# Substitutions in a minibinder against ureidoglycolate hydrolase

Target, ureidoglycolate hydrolase: MPSYKSAPATSISIPISPLTPAAFAPFGTIIENPKHAPTGGTVNQGTAAKYPEISPFVSYPAPSGKPGAGHMNLFVCNPRTLTDNGRTFTVHILERHPYTTQTFIPIGLDKSDPGRKYLVIVAPTLDVAHGGSKAKSTMRQPPYPAKERTRTGIRGTPPYPVQSGVGSSGDLSSGASTDLSGTVNQKGRGLPDLNNIRAFKCRGDQAVTYGVGTWHAPMVVLGDGPIEFVVVMHENGVPLEDCEECEIEGGRVKVVVNDGPIKAKL

Starting binder, 76 residues: MSEEERRRIRRRIRELRRRLRESRDPAERRRIAREIAELLRRLGFNVTPVIVRGEIEIIPLGDERAWERLERFFAE

Folding the sequences together gives this model.
């Protein structure tokens, strides 16, 4: 039977997946009860199990030279507007924090909440180090597949320079002699890979840390009420060093959140 | 689509890319990018414009090899 060949799809549809360590590893770290013996032992006279170093909290030098300072903010994230009769969430914007991790910790959300959920939407970074004849690959590879991309026109310089003091012109994590994980978390300077976007459903007993430079949507809350998050990152006060945005035109990137109309809020 | 129409679309895209390089008006740049994306779709590419740090890029969707095909198209 010949394959029916339809016109090219005008949208891409991303399914929701469970948040698991293996699936999320390219993008960052899950904070949750590990469910194994405490690696930091039993502390506080036997009343607590300690699991040290469950998430990175790092910053890297930015081109301005201004140092990042740790910040803890509260985000009250309202339920997001859905599209396609309540079936999809349209991704209009991705952002990344090129010089810091960012952690979101929900508070007051039960792990079994029947009316609210949150989604973590992330994209790999395309490797712009292969940007034609202008840039030579540094052999730095993101932890996910990357492809050379074009700017409007034929080819362009990556939109973001190599971080000062990290991974110099080269090929190594030596710029992170004090923190090798940070050099690995310096994802390329390229565009988000819209063809490999992932969407993860997160439980109220899970938090996430986006690795340095990870493209992600602003937090997506679905359901009948807001979710509060403690948000932890470094900021240096230079807006484009603290946050880079990618606006996606045309409404063509969609996460499938329901097979039918969204439940009415009552 | 005829070969003549395909060549006409290529010429139009080339002209629009030139105008995009010269434009400093964000609204004009968005209109041009949308037109380029529409013309590419007529040629069978599934693409969308994105804006990053004020720069407009055309990103292919839905196929792992789509970047290679789009790059080959622009290289010709």
């Amino acid at each position: 039977m010949p394959s029916y060949k339809s016109a090219p799809a005008t949208s891409i549809s991303i399914p929701i997946s469970p948040l698991t360590p293996a699936a999320f590893a390219p993008f960052g770290t899950i904070i949750e009860n590990p469910k194994h013996a405490p690696t930091g032992g039993t502390v506080n006279q036997g009343t607590a199990a300690k699991y040290p170093e469950i998430s990175p909290f790092v910053s890297y030098p930015a081109p301005s030279g201004k140092p990042g300072a740790g910040h803890m903010n509260l985000f009250v994230c309202n339920p997001r507007t859905l599209t396609d009769n309540g079936r999809t969430f349209t991704v209009h914007i991705l952002e990344r924090h090129p010089y810091t991790t960012q952690t979101f910790i929900p508070i007051g959300l039960d792990k079994s909440d029947p009316g609210r959920k949150y989604l973590v939407i992330v994209a790999p970074t395309l490797d712009v180090a292969h940007g034609g004849s202008k840039a030579k690959s540094t052999m730095r590879q993101p932890p996910y597949p990357a492809k050379e991309r074009t700017r409007t026109g034929i080819r362009g310089t990556p939109p973001y320079p190599v971080q000062s003091g990290v991974g110099s012109s080269g090929d190594l994590s030596s710029g992170a002699s004090t923190d090798l994980s940070g050099t690995v978390n310096q994802k390329g300077r390229g565009l988000p890979d819209l063809n490999n976007i992932r969407a993860f459903k997160c439980r109220g007993d899970q938090a996430v840390t986006y690795g340095v430079g990870t493209w992600h949507a602003p937090m997506v809350v679905l359901g009948d009420g807001p979710i509060e998050f403690v948000v932890v990152m470094h900021e240096n006060g230079v807006p484009l060093e603290d946050c880079e945005e990618c606006e996606i035109e045309g409404g063509r990137v969609k996460v499938v959140v329901n097979d039918g109309p969204i439940k009415a809020k009552l | 689509m005829s070969e003549e129409e395909r060549r006409r679309i290529r010429r139009r895209i080339r002209e629009l890319r030139r105008r995009l390089r010269e434009s400093r008006d964000p609204a004009e740049r968005r209109r041009i990018a949308r037109e380029i994306a529409e013309l590419l779709r007529r040629l069978g590419f599934n693409v969308t414009p994105v804006i990053v740090r004020g720069e407009i890029e055309i990103i292919p969707l839905g196929d792992e090899r789509a970047w290679e095909r789009l790059e080959r198209f622009f290289a010709e």

In the starting model, the binder's first strand paired with the target backbone at E247 and E249, while arginines on its second helix formed salt bridges with those glutamates. Its second strand and the following loop lay against target I12, L191, L194 and N195. All structures and binding changes described here were computed rather than measured.

## V47→E + T48→S

The V47→E + T48→S mutant ranked far worse than the parent sequence and was dropped. On the first strand, binder V47 had grazed target R252, and T48 had hydrogen-bonded to the backbone of target E249. The mutant could not be placed reliably. Losing two β-branched residues may have destabilized the strand, though neither substitution was tested alone.

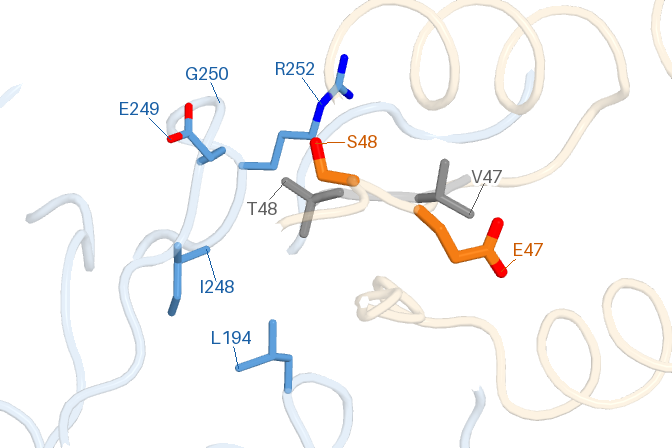
V47→E + T48→S laid onto the parent pose near target I248, E249 and R252, with old side chains gray, new ones orange and target residues blue. Only one of the repeated predictions is pictured each time, with dashes for its possible hydrogen bonds; the text counts only contacts that most of the models share.

## F45→L

With F45→L, predicted binding was essentially unchanged, and the parent sequence was kept. The pose shifted, but neither side chain made steady contact with the target from this loop, which probably explains the indifference.

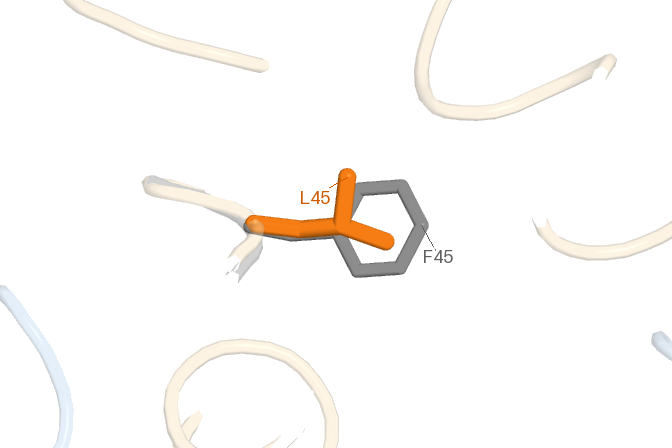
F45→L, with the old binder laid onto the new pose and no target residue close enough to draw.

## P60→Q

P60→Q reduced predicted binding and was set aside. The backbone of binder P60, on the second strand, had hydrogen-bonded to target N195, and the mutant's placement was uncertain. Glutamine has the same backbone carbonyl, so the proline ring may have mattered by holding that group in position.

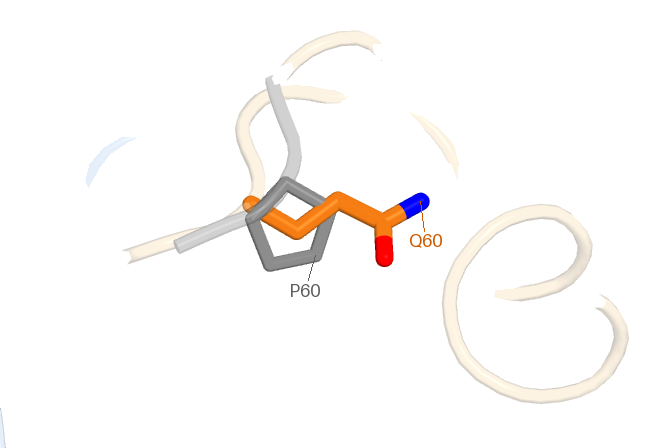
P60→Q laid onto the parent pose, with no target residue close enough to draw.

## L61→D + E71→Y

The L61→D + E71→Y mutant was predicted to bind far more weakly and was discarded. Binder L61 had nestled against target I12, L194 and R252, whereas E71 on the third helix had no lasting contact. No dependable pose emerged. Burying a carboxylate beside hydrophobic residues is a plausible cause, although the tyrosine may have contributed.

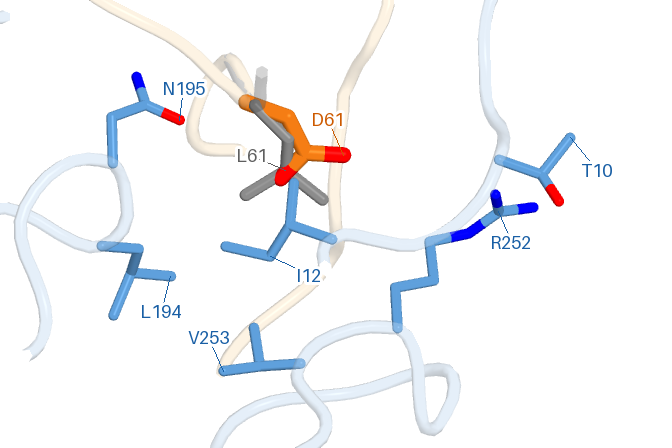
L61→D laid onto the parent pose near target I12, L194 and R252.

## R30→Y + R53→Y

Together, R30→Y + R53→Y ranked lower and were not kept. Binder R30 had formed salt bridges with target E247 and E249, and binder R53 had rested against target E244. The mutant had no well-defined pose. Removing positive charge opposite this acidic stretch probably hurt, but the two effects could not be separated.

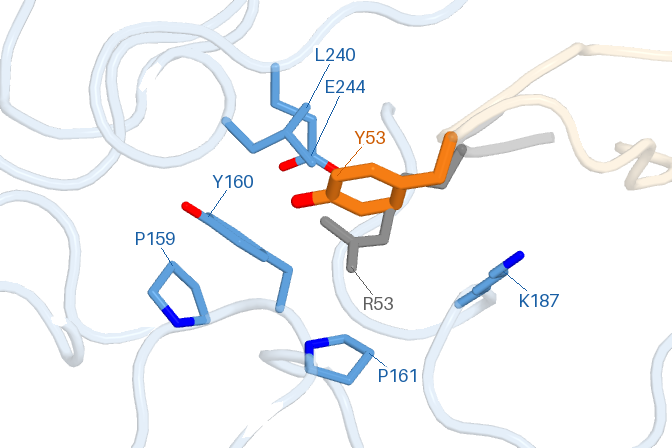
R53→Y near target Y160, L240 and E244.

## I51→M + D63→F

I51→M + D63→F ranked about level with the parent sequence, which stayed. In a shifted pose, binder M51 retained the backbone hydrogen bond and packing with target E247 but lost isoleucine's contact with E249. Binder loop position 63 had no steady partner before or after.

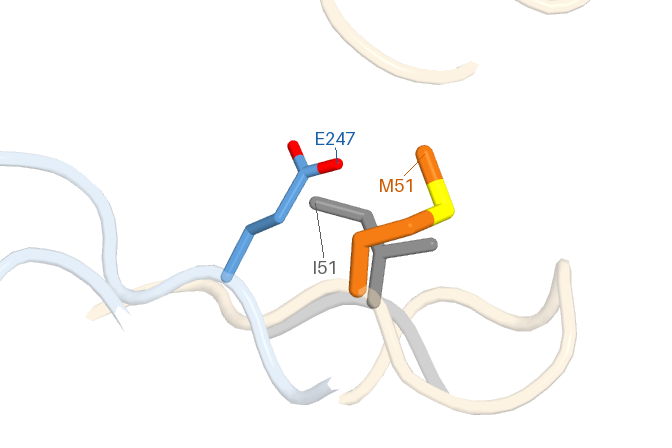
I51→M beside target E247, with the old binder laid onto the new pose.

## I51→M

Alone, I51→M also left predicted binding about the same and was not adopted. Packing against target E247 and E249 disappeared, while the backbone bond to E247 survived. As the pose moved, binder E5 and R42 met target Y4, and binder E38 hydrogen-bonded to target S6. Both methionine mutants suggested that backbone pairing mattered more here than isoleucine's exact shape.

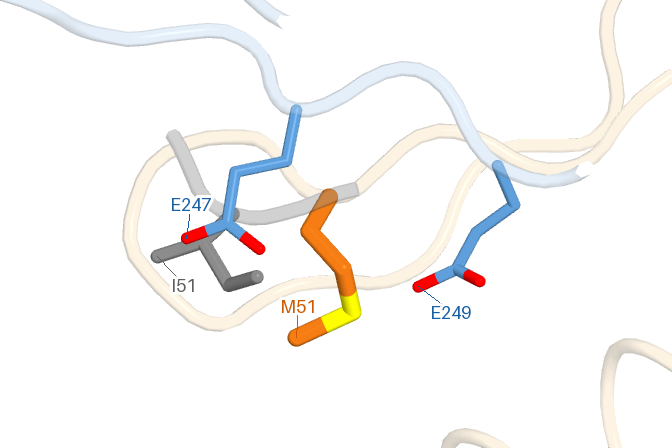
I51→M beside target E247 and E249.

## P60→D + G62→D

Predicted binding was sharply reduced by P60→D + G62→D, and the pair was rejected. Both original binder residues had hydrogen-bonded through their backbones to target N195, and the mutant could not be positioned with confidence. Proline's rigidity and glycine's freedom may shape this turn in ways aspartates cannot, and the added charge may also have been costly.

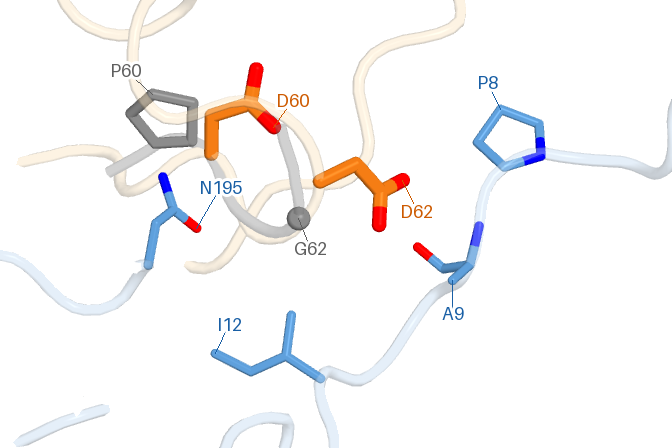
P60→D + G62→D laid onto the parent pose near target I12 and N195.

## E57→Y

E57→Y ranked far better, and the mutant became the parent sequence. Like the glutamate, binder Y57 lay against target L191 from the second strand. The pose shifted, and binder R53 gained a hydrogen bond to the backbone of target L240. An aromatic ring probably suited the leucine's nonpolar surface better than a carboxylate had.

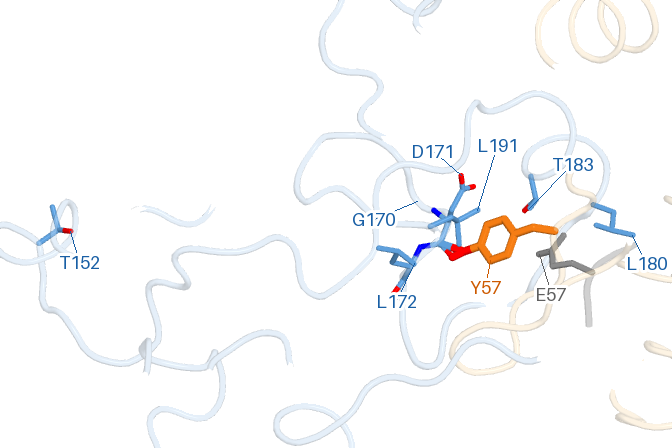
E57→Y near target L180, T183 and L191.

## R72→E

R72→E made little difference to predicted binding and was not carried forward. Neither charge engaged the target steadily from this position on the third helix. The pose moved and binder R53 lost its hydrogen bond to target L240, suggesting that this bond alone did not account for the preceding gain.

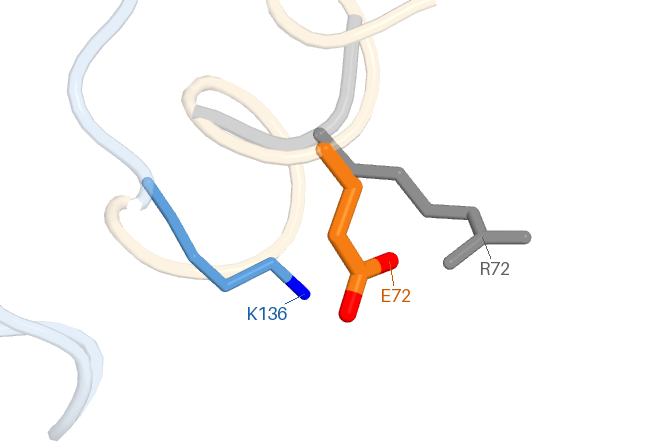
R72→E near target K136.

## F45→L + N46→D

The F45→L + N46→D mutant was predicted to bind more tightly, and both substitutions joined Y57 in the parent sequence. Binder position 46 exchanged a hydrogen bond to the backbone of target T10 for a salt bridge with target R252, while position 45 lost a faint contact with target A7.

In the shifted pose, binder W67 reached target G188, but binder T48, V52 and L61 lost contacts with target E249, L191 and L194, respectively. The salt bridge is the likelier source of the gain, since F45→L had been neutral in the starting design, but N46→D was never tested alone.

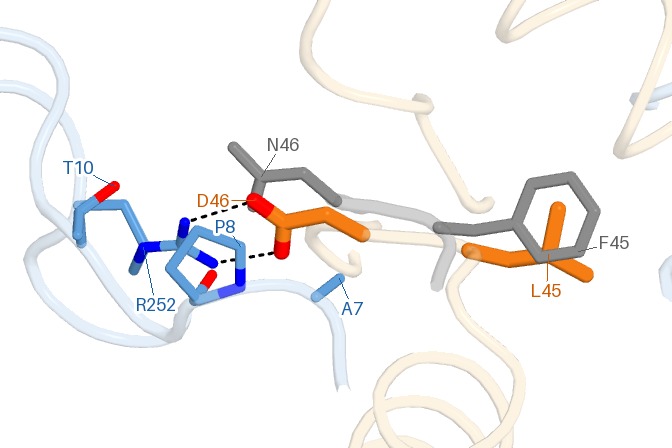
F45→L + N46→D near target A7, T10 and R252.

## R53→H

R53→H ranked worse, so the arginine stayed. Binder H53 still touched target L240 and E244, but without the hydrogen bond to the former or the salt bridge to the latter. A shift brought binder L20 and R21 against target S181, and binder W67 against target H130. These contacts apparently could not make up for a shorter, mostly neutral side chain.

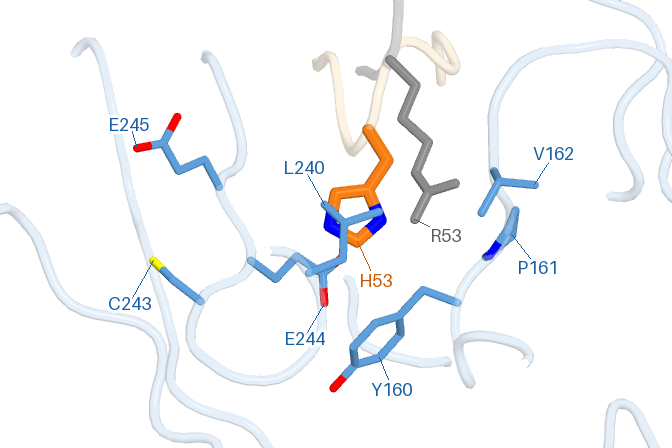
R53→H near target L240, E244 and E245.

## P60→Q in the updated parent sequence

On this background, P60→Q was predicted to bind far worse and was again dropped. Binder P60 had still made its backbone hydrogen bond to target N195, and glutamine again left the pose unresolved. The repeat supported a conformational role for the proline.

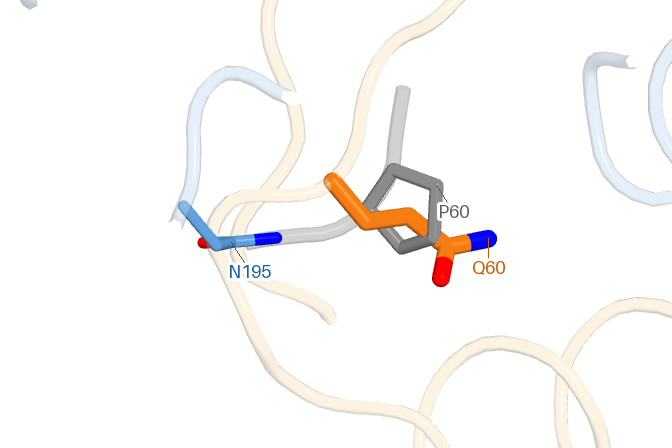
P60→Q laid onto the parent pose beside target N195.

## R21→S + V50→N

R21→S + V50→N ranked far lower and was not retained. Binder R21, on the first helix, had touched target D179, and binder V50 had fitted against target C246 and I248. No reliable complex was predicted. A polar amide probably suited that nonpolar patch poorly, though losing the arginine may also have counted.

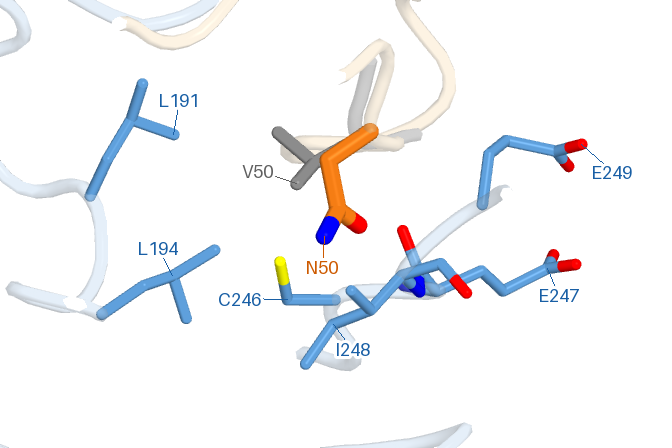
V50→N laid onto the parent pose near target L194, C246 and I248.

## F45→L + N46→D + E57→Y

The best design carried these three substitutions, ranked far better than the start and had a confidently predicted interface.

Final sequence: MSEEERRRIRRRIRELRRRLRESRDPAERRRIAREIAELLRRLGLDVTPVIVRGEIYIIPLGDERAWERLERFFAE

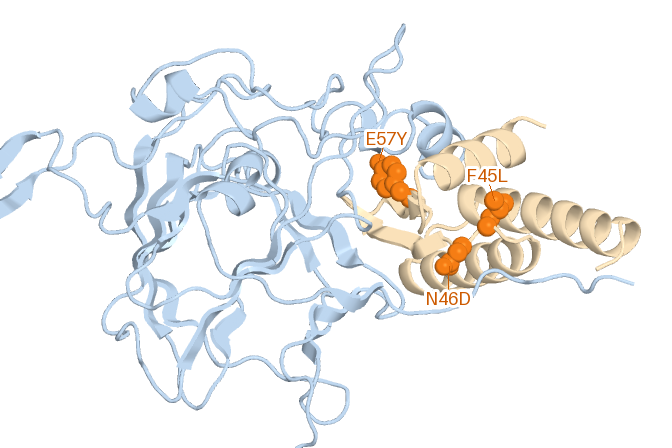
The final complex, with the target pale blue, the binder pale orange and the side chains changed by F45→L + N46→D + E57→Y as orange spheres.

## What the predictions favored

The predictions favored a binder strand paired with target E247 and E249 through the backbones of I51 and P49, with nonpolar V50 facing target C246 and I248. Around it they favored complementary charges: binder R30, R34 and R53 opposite target E244, E247 and E249, and probably an aspartate at 46 opposite target R252.

Along the binder's second strand and loop, the preferred arrangement had tyrosine at 57 against target L191, hydrophobic residues at 59 and 61, and P60 and G62 presenting their backbones to target N195. Leucine at binder position 45, methionine at 51, phenylalanine at 63 and glutamate at 72 were tolerated.

The predictions argued against replacing binder P60 or R53. Less certainly, because the evidence came from paired substitutions, they also disfavored polar or acidic side chains at binder positions 47, 50, 61 and 62.